User: A lone phenylalanine stands out in a mostly polar patch on a glycosyltransferase from Flavobacterium psychrophilum. How does this antibody Fv meet that site?

Target: LGDGYKRQAYGRIDDEVKNYSLLIDAYSFSELPKNNIFLYILGDGKDLKKLKDKVVKLKLSDKVKFCDKQVNPFPYVKQAICTVLTSKFEGFPRVVIESLALNTPVISVNCKSGPEEIIINKKNGLLVDNNNIELLSEAMNKMVLDHDLYSLCKKYAKDSIEYLSLENISKEWNKLLES

Starting Fv: VH: EVQLQQSGPELVKPGASVKMSCKASGYNFTDFIMHWVKQKPGQGLEWIGYIDLGRGNAKYNEKFKGKATLTSDKSSSTAYMELSSLTSEDSAVYYCARLFNYDYWGQGTLVTVSA VL: DIVMTQSPATLSVTPGDRVSLSCRASQSISKFVHWYRQKSHESPRLLIKYASTLQSGIPSRFSGSGSGSDFTLSINSVEPEDVGVYYCQNTQSDPFTFGSGTKLEIK

Predicted complex (target, then binder):
């Protein structure tokens, strides 16, 4: 259908195969496949074949797409309903800031000195207490099925990082969020 | 196939504690959470809390904080709930369950608190 | 806490009747309500998730509707096996509270 076509969730994960598997499992258990919302995954780790095989076993080959690491992610993020992070947040605010700058809300697993420094739960994204399949699936469902939440998150995504500079103000903003 | 097998009925005296079990099979125990639900005889369902089976941390309905304690054992794929300082108000059937996108319930554990 | 209010408390019907069961949340929960049926001496069974999505294996005579704070479970032609107590549940945020239930009886 034209109006529902190409709605997407974008996954960004590190090289660990477990984090990719968590993202795929959470997607498969969510309502997103039934609502024709595709999952685009940026990554090229050595276990990519295992992940593609997992997608086939789950019968999701038509819903889950793998993007080469060297592909420019911004068009995919811009078109996405949300960006989903399943990796440990190892001082990786760039991915979150880039997504928010493109007006795309972020779902992330919360951890110490990580996503909560930039993600304001239910304002520019969703924070999930654990990297647990059921909790992550439910966050995906909320972003897709709660139209008011999505609209709010999309509206505030770019504004929520507006006071950050590319270099210096970004450091001061991060310190303020950490306190 | 997914199964949740709960421990048998308990007849206990006021003031005592009881610990019941919920053994899971047919899935990867640590990937999910386990909910616990109370149902007094002839009454409705009351959400107690859940435990994250991978991390072992629990989240409680405020009404049950101090009454219920949720734990788990990964090696036996078993979730536990302990009820303390029992009163007649604790007489109920207690279910473990996987909720949200799933519909797996244990068969229930009947607890009867009687002097 | 979100209070889930169900009505009526009891509904007595004849097989073949169309029935509607009401569930109202004390605040908006969007579509985050699940419906269950519990037959006597059994565990609850999920019927509808996210207000309107029919659970696999549930007969198509069951449907759900609503969004925000007012939700309805409908059975377009009641069967004798539908006897039981029907519960709605808030699934938006903890505590994941249940309604008090609607008992469906056959006359």

Expert: With each chain numbered sequentially, that residue is target F29. The heavy chain covers it and much of target D129 to L135, while the light chain meets target E31 and the stretch from E138 to D146. All structures and binding effects here are computed, not measured. Each mutant is compared with the template, the best design so far.

User: What does heavy-chain I33L with light-chain S30G do?

Expert: Predicted affinity hardly moves, so the template stays. Leucine keeps isoleucine's backbone hydrogen bond to target E134 and its packing against E134 and L135, and also reaches N132. Glycine nearly loses target D146, and heavy-chain R55 drops its hydrogen bonds to the target.

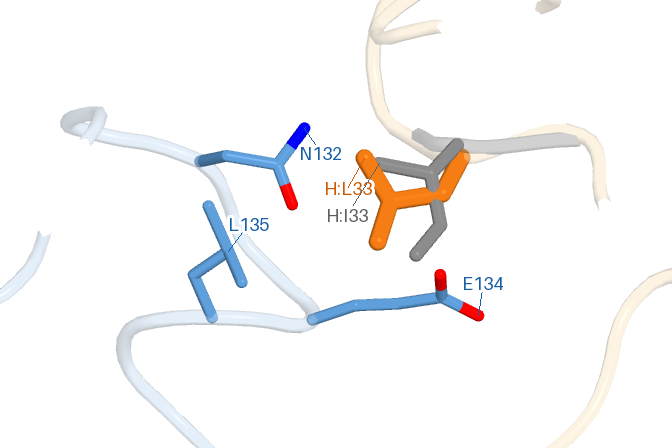
Heavy-chain I33L, with the old side chain gray, the new one orange, and target N132, E134 and L135 blue. Each close-up shows one of several predicted models, with close polar atoms joined by dashes; the text counts only contacts that most of the models share.

User: And light-chain Y50S?

Expert: Predicted affinity decreases sharply. This CDR-L2 tyrosine lies against target E31, E138, N141 and L145, hydrogen-bonding to E138 and N141. Serine is probably too short to span that surface, though the mutant cannot be placed reliably.

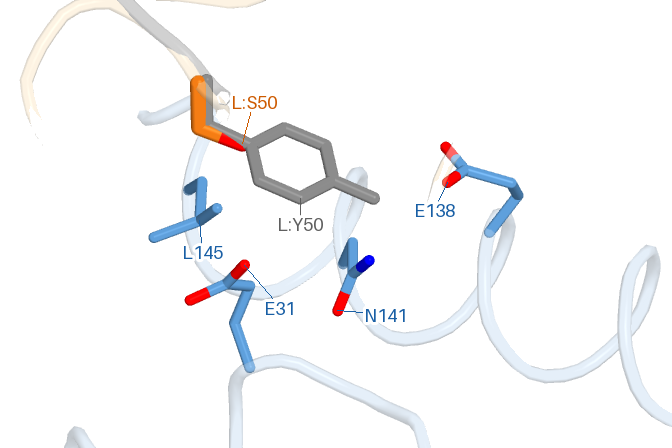
Light-chain Y50S beside target E31, E138, N141 and L145.

User: What about heavy-chain Y102T with light-chain F32Y/Y50F?

Expert: This mutant is far less likely to bind, by the model, and its position is uncertain. The swaps remove a ring from target F29, add a hydroxyl near target K142 and L145, and strip the hydroxyl from light-chain Y50. Lost hydrogen bonding may matter, but no swap is isolated.

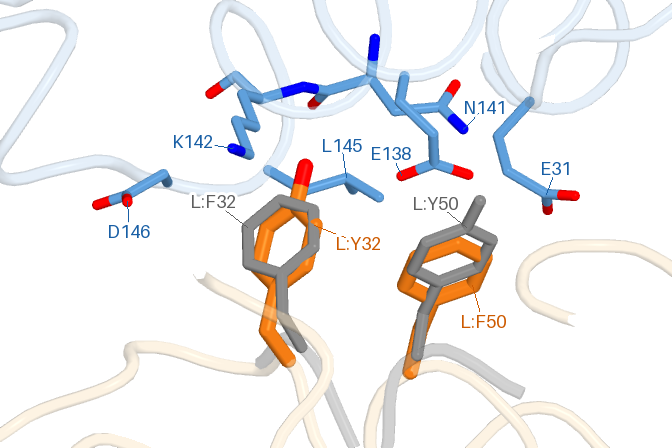
Light-chain F32Y/Y50F with target E31, E138, N141, K142, L145 and D146.

User: Heavy-chain R98L with light-chain Y50R?

Expert: The pair is expected to hurt badly, and no dependable complex emerges. Heavy-chain R98 only grazes target E134, so losing the well-packed tyrosine is the likelier cause, although R98 could also support CDR-H3.

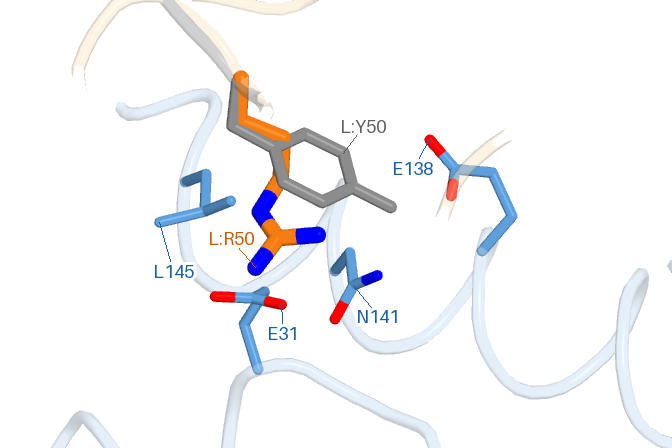
Light-chain Y50R, overlaid on the template's pose, near target E31, E138, N141 and L145.

User: How does heavy-chain Y50L with light-chain F32D fare?

Expert: It is predicted to weaken binding greatly, leaving the arrangement unresolved. Heavy-chain Y50 merely brushes target L135, whereas light-chain F32 rests on target N141, K142, L145 and D146. Aspartate plausibly forfeits that packing and repels D146, but either swap could contribute.

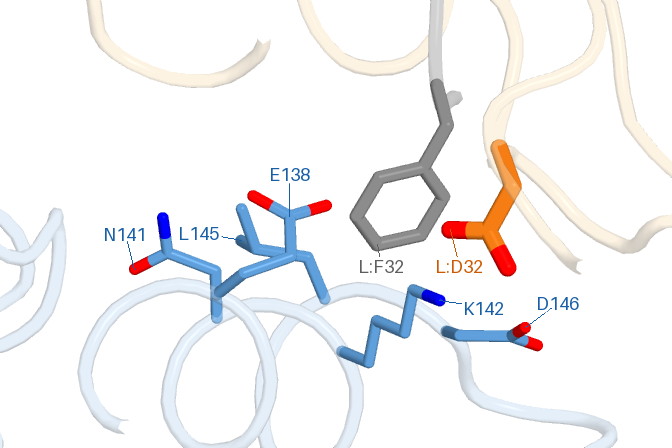
Light-chain F32D among target E138, N141, K142, L145 and D146.

User: What happens with light-chain Q92Y?

Expert: Predicted affinity increases, and this becomes the template. The CDR-L3 position retains its backbone hydrogen bond to target K142, while tyrosine adds packing and a hydrogen bond with target D146. A ring with a polar tip seems to suit this edge, even as heavy-chain D52 and light-chain F32 lose some packing.

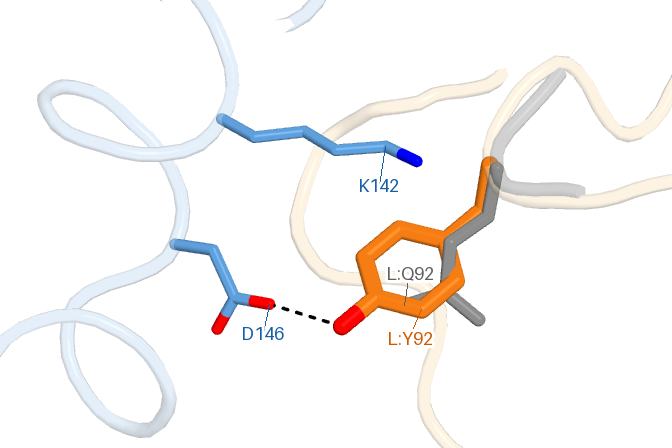
Light-chain Q92Y beside target K142 and D146.

User: And heavy-chain D31Q with light-chain T91R?

Expert: Together they are predicted to improve binding, and both enter the template. Glutamine holds target I133 as aspartate does, by packing and a backbone hydrogen bond. Arginine forms a salt bridge to target E134, where threonine has no stable contact. Both swaps make the binder less negative, which may suit this acidic site. Heavy-chain F100 also settles against target F29, while some other contacts lapse.

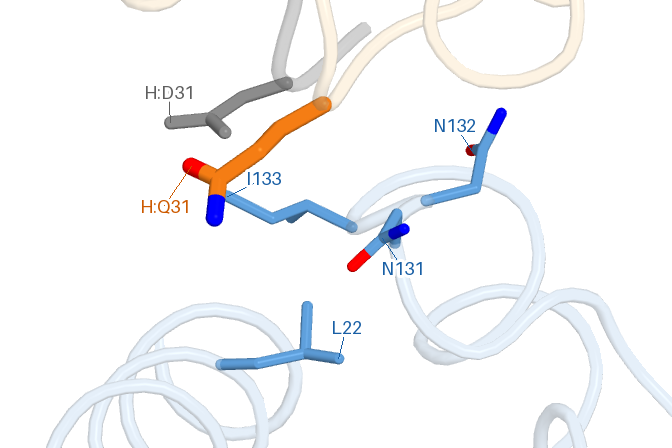
Heavy-chain D31Q near target L22, N131, N132 and I133.

User: What about heavy-chain R55H/N57R?

Expert: Modelled binding is about level, so neither is kept. Packing from position 55 shifts from target D129 to N130, and position 57 turns a glancing contact with D129 into a salt bridge. Relocating a positive charge within CDR-H2 may be an even trade.

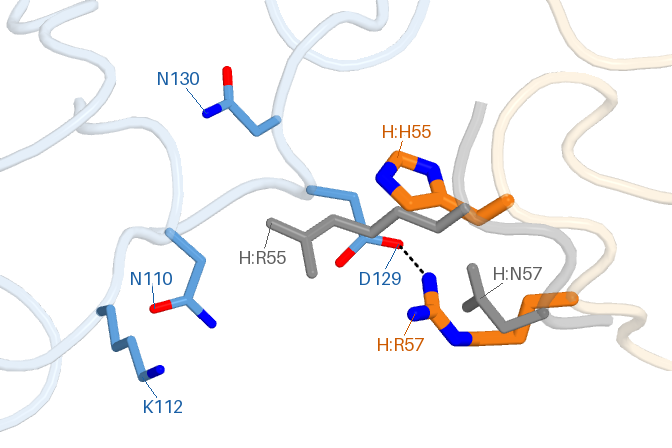
Heavy-chain R55H/N57R near target D129 and N130.

User: Heavy-chain F32S/I33T with light-chain S30N?

Expert: No clear change in affinity is predicted, and the template stands. Serine gives up the ring's packing against target F29 and I133, threonine hydrogen-bonds to target E134, and asparagine bonds to target D146 instead of the L145 backbone. Heavy-chain R98 gains a salt bridge to E134, but light-chain Y50 loses its bond to target E138. Gains and losses may cancel.

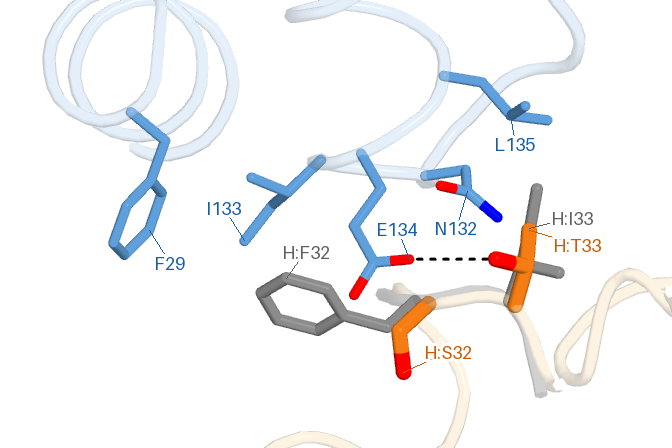
Heavy-chain F32S/I33T with target F29 and N132 through L135.

User: How about heavy-chain D52H/F100K with light-chain T53Y?

Expert: That is predicted to impair binding. Histidine adds hydrogen bonds to target N130 and N132, tyrosine leans on target E31, and lysine pairs with target E138. However, the packing of heavy-chain F100 against target F29 and S137 disappears, perhaps costing more than these additions repay.

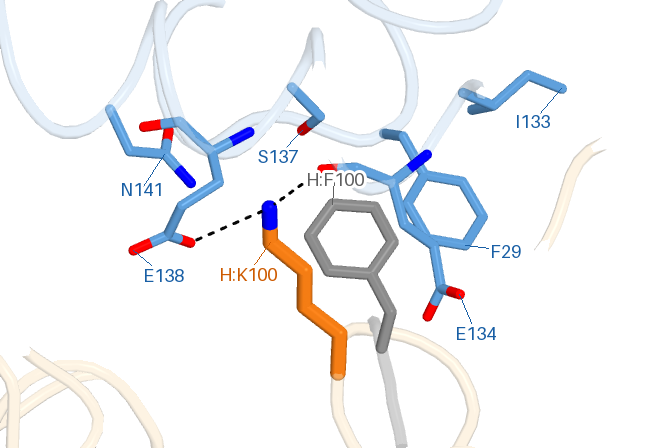
Heavy-chain F100K near target F29, E134, S137 and E138.

User: What does heavy-chain Q31Y do?

Expert: It leaves predicted affinity much the same, so glutamine stays. Either residue packs against target I133 and bonds to it backbone to backbone, so the ring apparently adds little.

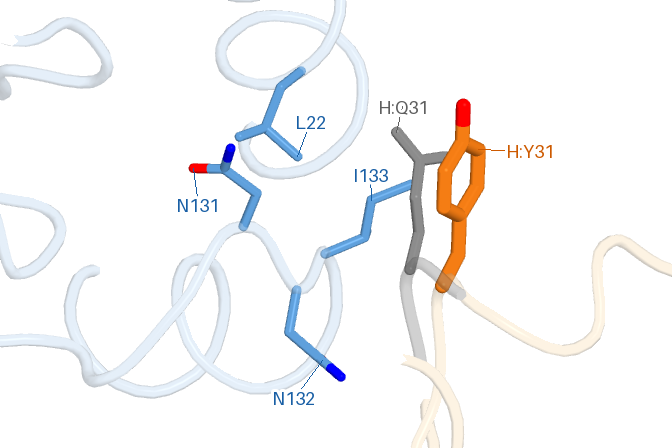
Heavy-chain Q31Y beside target L22, N131, N132 and I133.

User: And heavy-chain D52N/R55K with light-chain I29V?

Expert: This mutant is predicted to strengthen binding and becomes the template. Aspartate sits close to the like charge of target D129, whereas neutral asparagine hydrogen-bonds to D129 and N132. Lysine keeps arginine's packing against D129 and adds a salt bridge. Light-chain position 29 makes no lasting contact either way, so better charge matching is the likely, though unisolated, explanation.

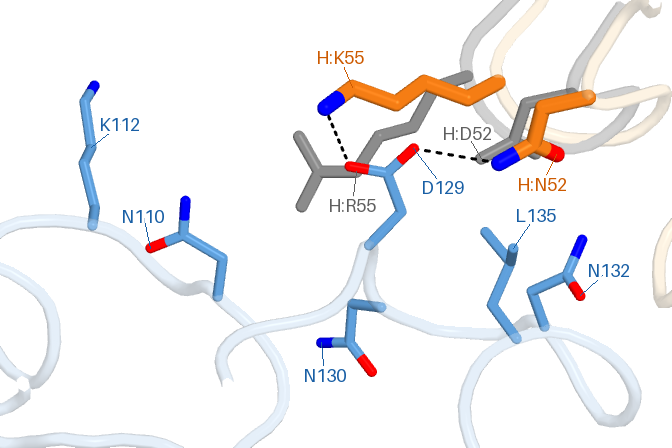
Heavy-chain D52N/R55K with target D129, N130 and N132.

User: What about heavy-chain Q31Y/F32Y with light-chain F32W?

Expert: Predicted affinity decreases. Heavy-chain Y31 adds contacts with target N131 and N132, and tryptophan hydrogen-bonds to target E138. But heavy-chain Y32 only skims target F29 and I133, where phenylalanine packs, and hydrogen bonds to target D129 and L145 vanish elsewhere. Bulkier rings may unsettle the fit.

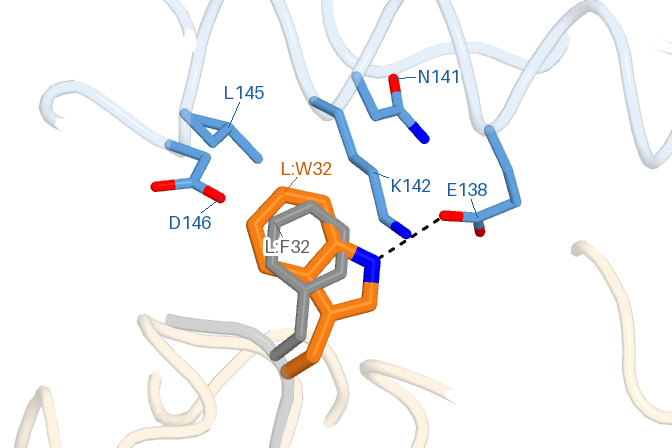
Light-chain F32W among target E138, N141, K142, L145 and D146.

User: Heavy-chain Q31T/I33N with light-chain R91K?

Expert: It is about as likely to bind, by the model, and is not adopted. Threonine largely releases target I133, while asparagine hydrogen-bonds to target N132 and E134 but loses packing on L135, perhaps balancing out. Lysine has no persistent contact, though light-chain R91 itself scarcely reaches the target in this template.

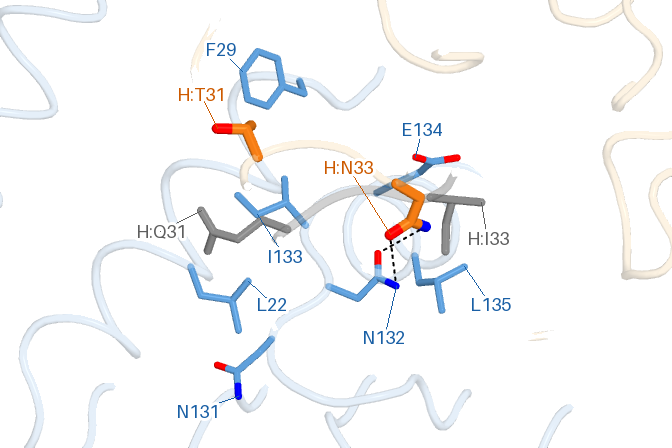
Heavy-chain Q31T/I33N near target F29 and N131 through L135.

User: And heavy-chain N52R?

Expert: Predicted binding is essentially unchanged, so asparagine remains. Its hydrogen bonds to target D129 and N132 give way to a salt bridge with D129 and a bond to the N130 backbone. Heavy-chain N57 loses its own bond to D129, which may offset any gain.

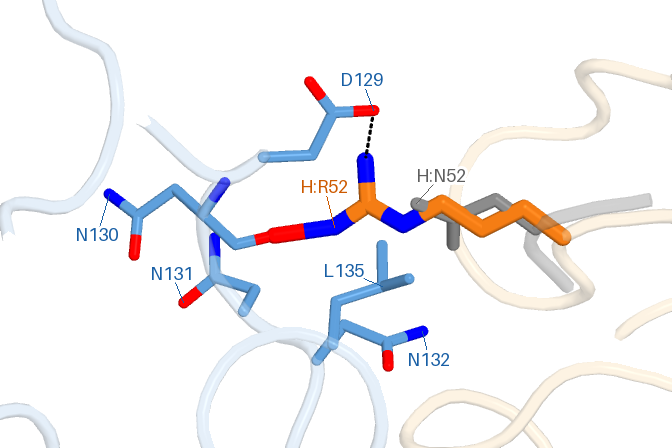
Heavy-chain N52R beside target D129, N130 and N132.

User: Which design comes out best overall?

Expert: The one carrying heavy-chain D31Q/D52N/R55K and light-chain I29V/T91R/Q92Y. It is predicted to bind far better than the start, with a confidently modelled interface.

Its sequence: VH: EVQLQQSGPELVKPGASVKMSCKASGYNFTQFIMHWVKQKPGQGLEWIGYINLGKGNAKYNEKFKGKATLTSDKSSSTAYMELSSLTSEDSAVYYCARLFNYDYWGQGTLVTVSA VL: DIVMTQSPATLSVTPGDRVSLSCRASQSVSKFVHWYRQKSHESPRLLIKYASTLQSGIPSRFSGSGSGSDFTLSINSVEPEDVGVYYCQNRYSDPFTFGSGTKLEIK

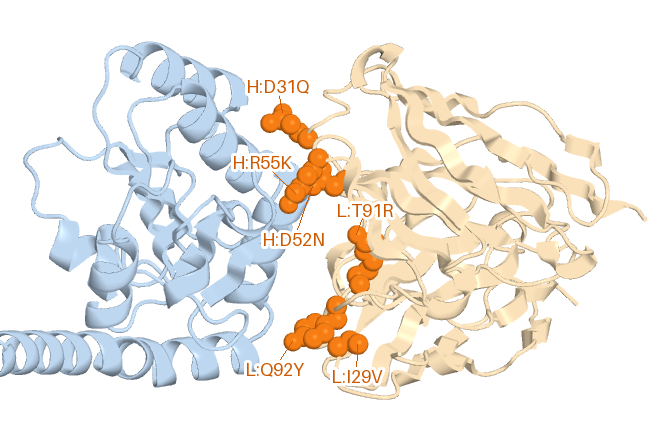
The whole complex, with the target pale blue, the binder pale orange and side chains changed from the start as orange spheres.

User: So what does this target want from a binder?

Expert: The predictions favor aromatic packing surrounded by polar partners. Heavy-chain F32 and F100 cover target F29, light-chain Y50 and F32 line the target helix from E138 to L145, and light-chain Y92 reaches target D146. Around target D129, they favor neutral or positive hydrogen-bond donors, as in heavy-chain N52, K55 and N57. Heavy-chain positions 31 and 33 bond through their backbones and tolerate several side chains.

They argue most directly against shrinking light-chain Y50 to serine, and every mutant lacking that tyrosine fares much worse. Combined swaps also suggest avoiding an acid at heavy-chain 52 or light-chain 32, lysine at heavy-chain 100, and several bulkier rings at once. An extra salt bridge or hydrogen bond does not reliably raise predicted affinity, especially when it displaces existing contacts.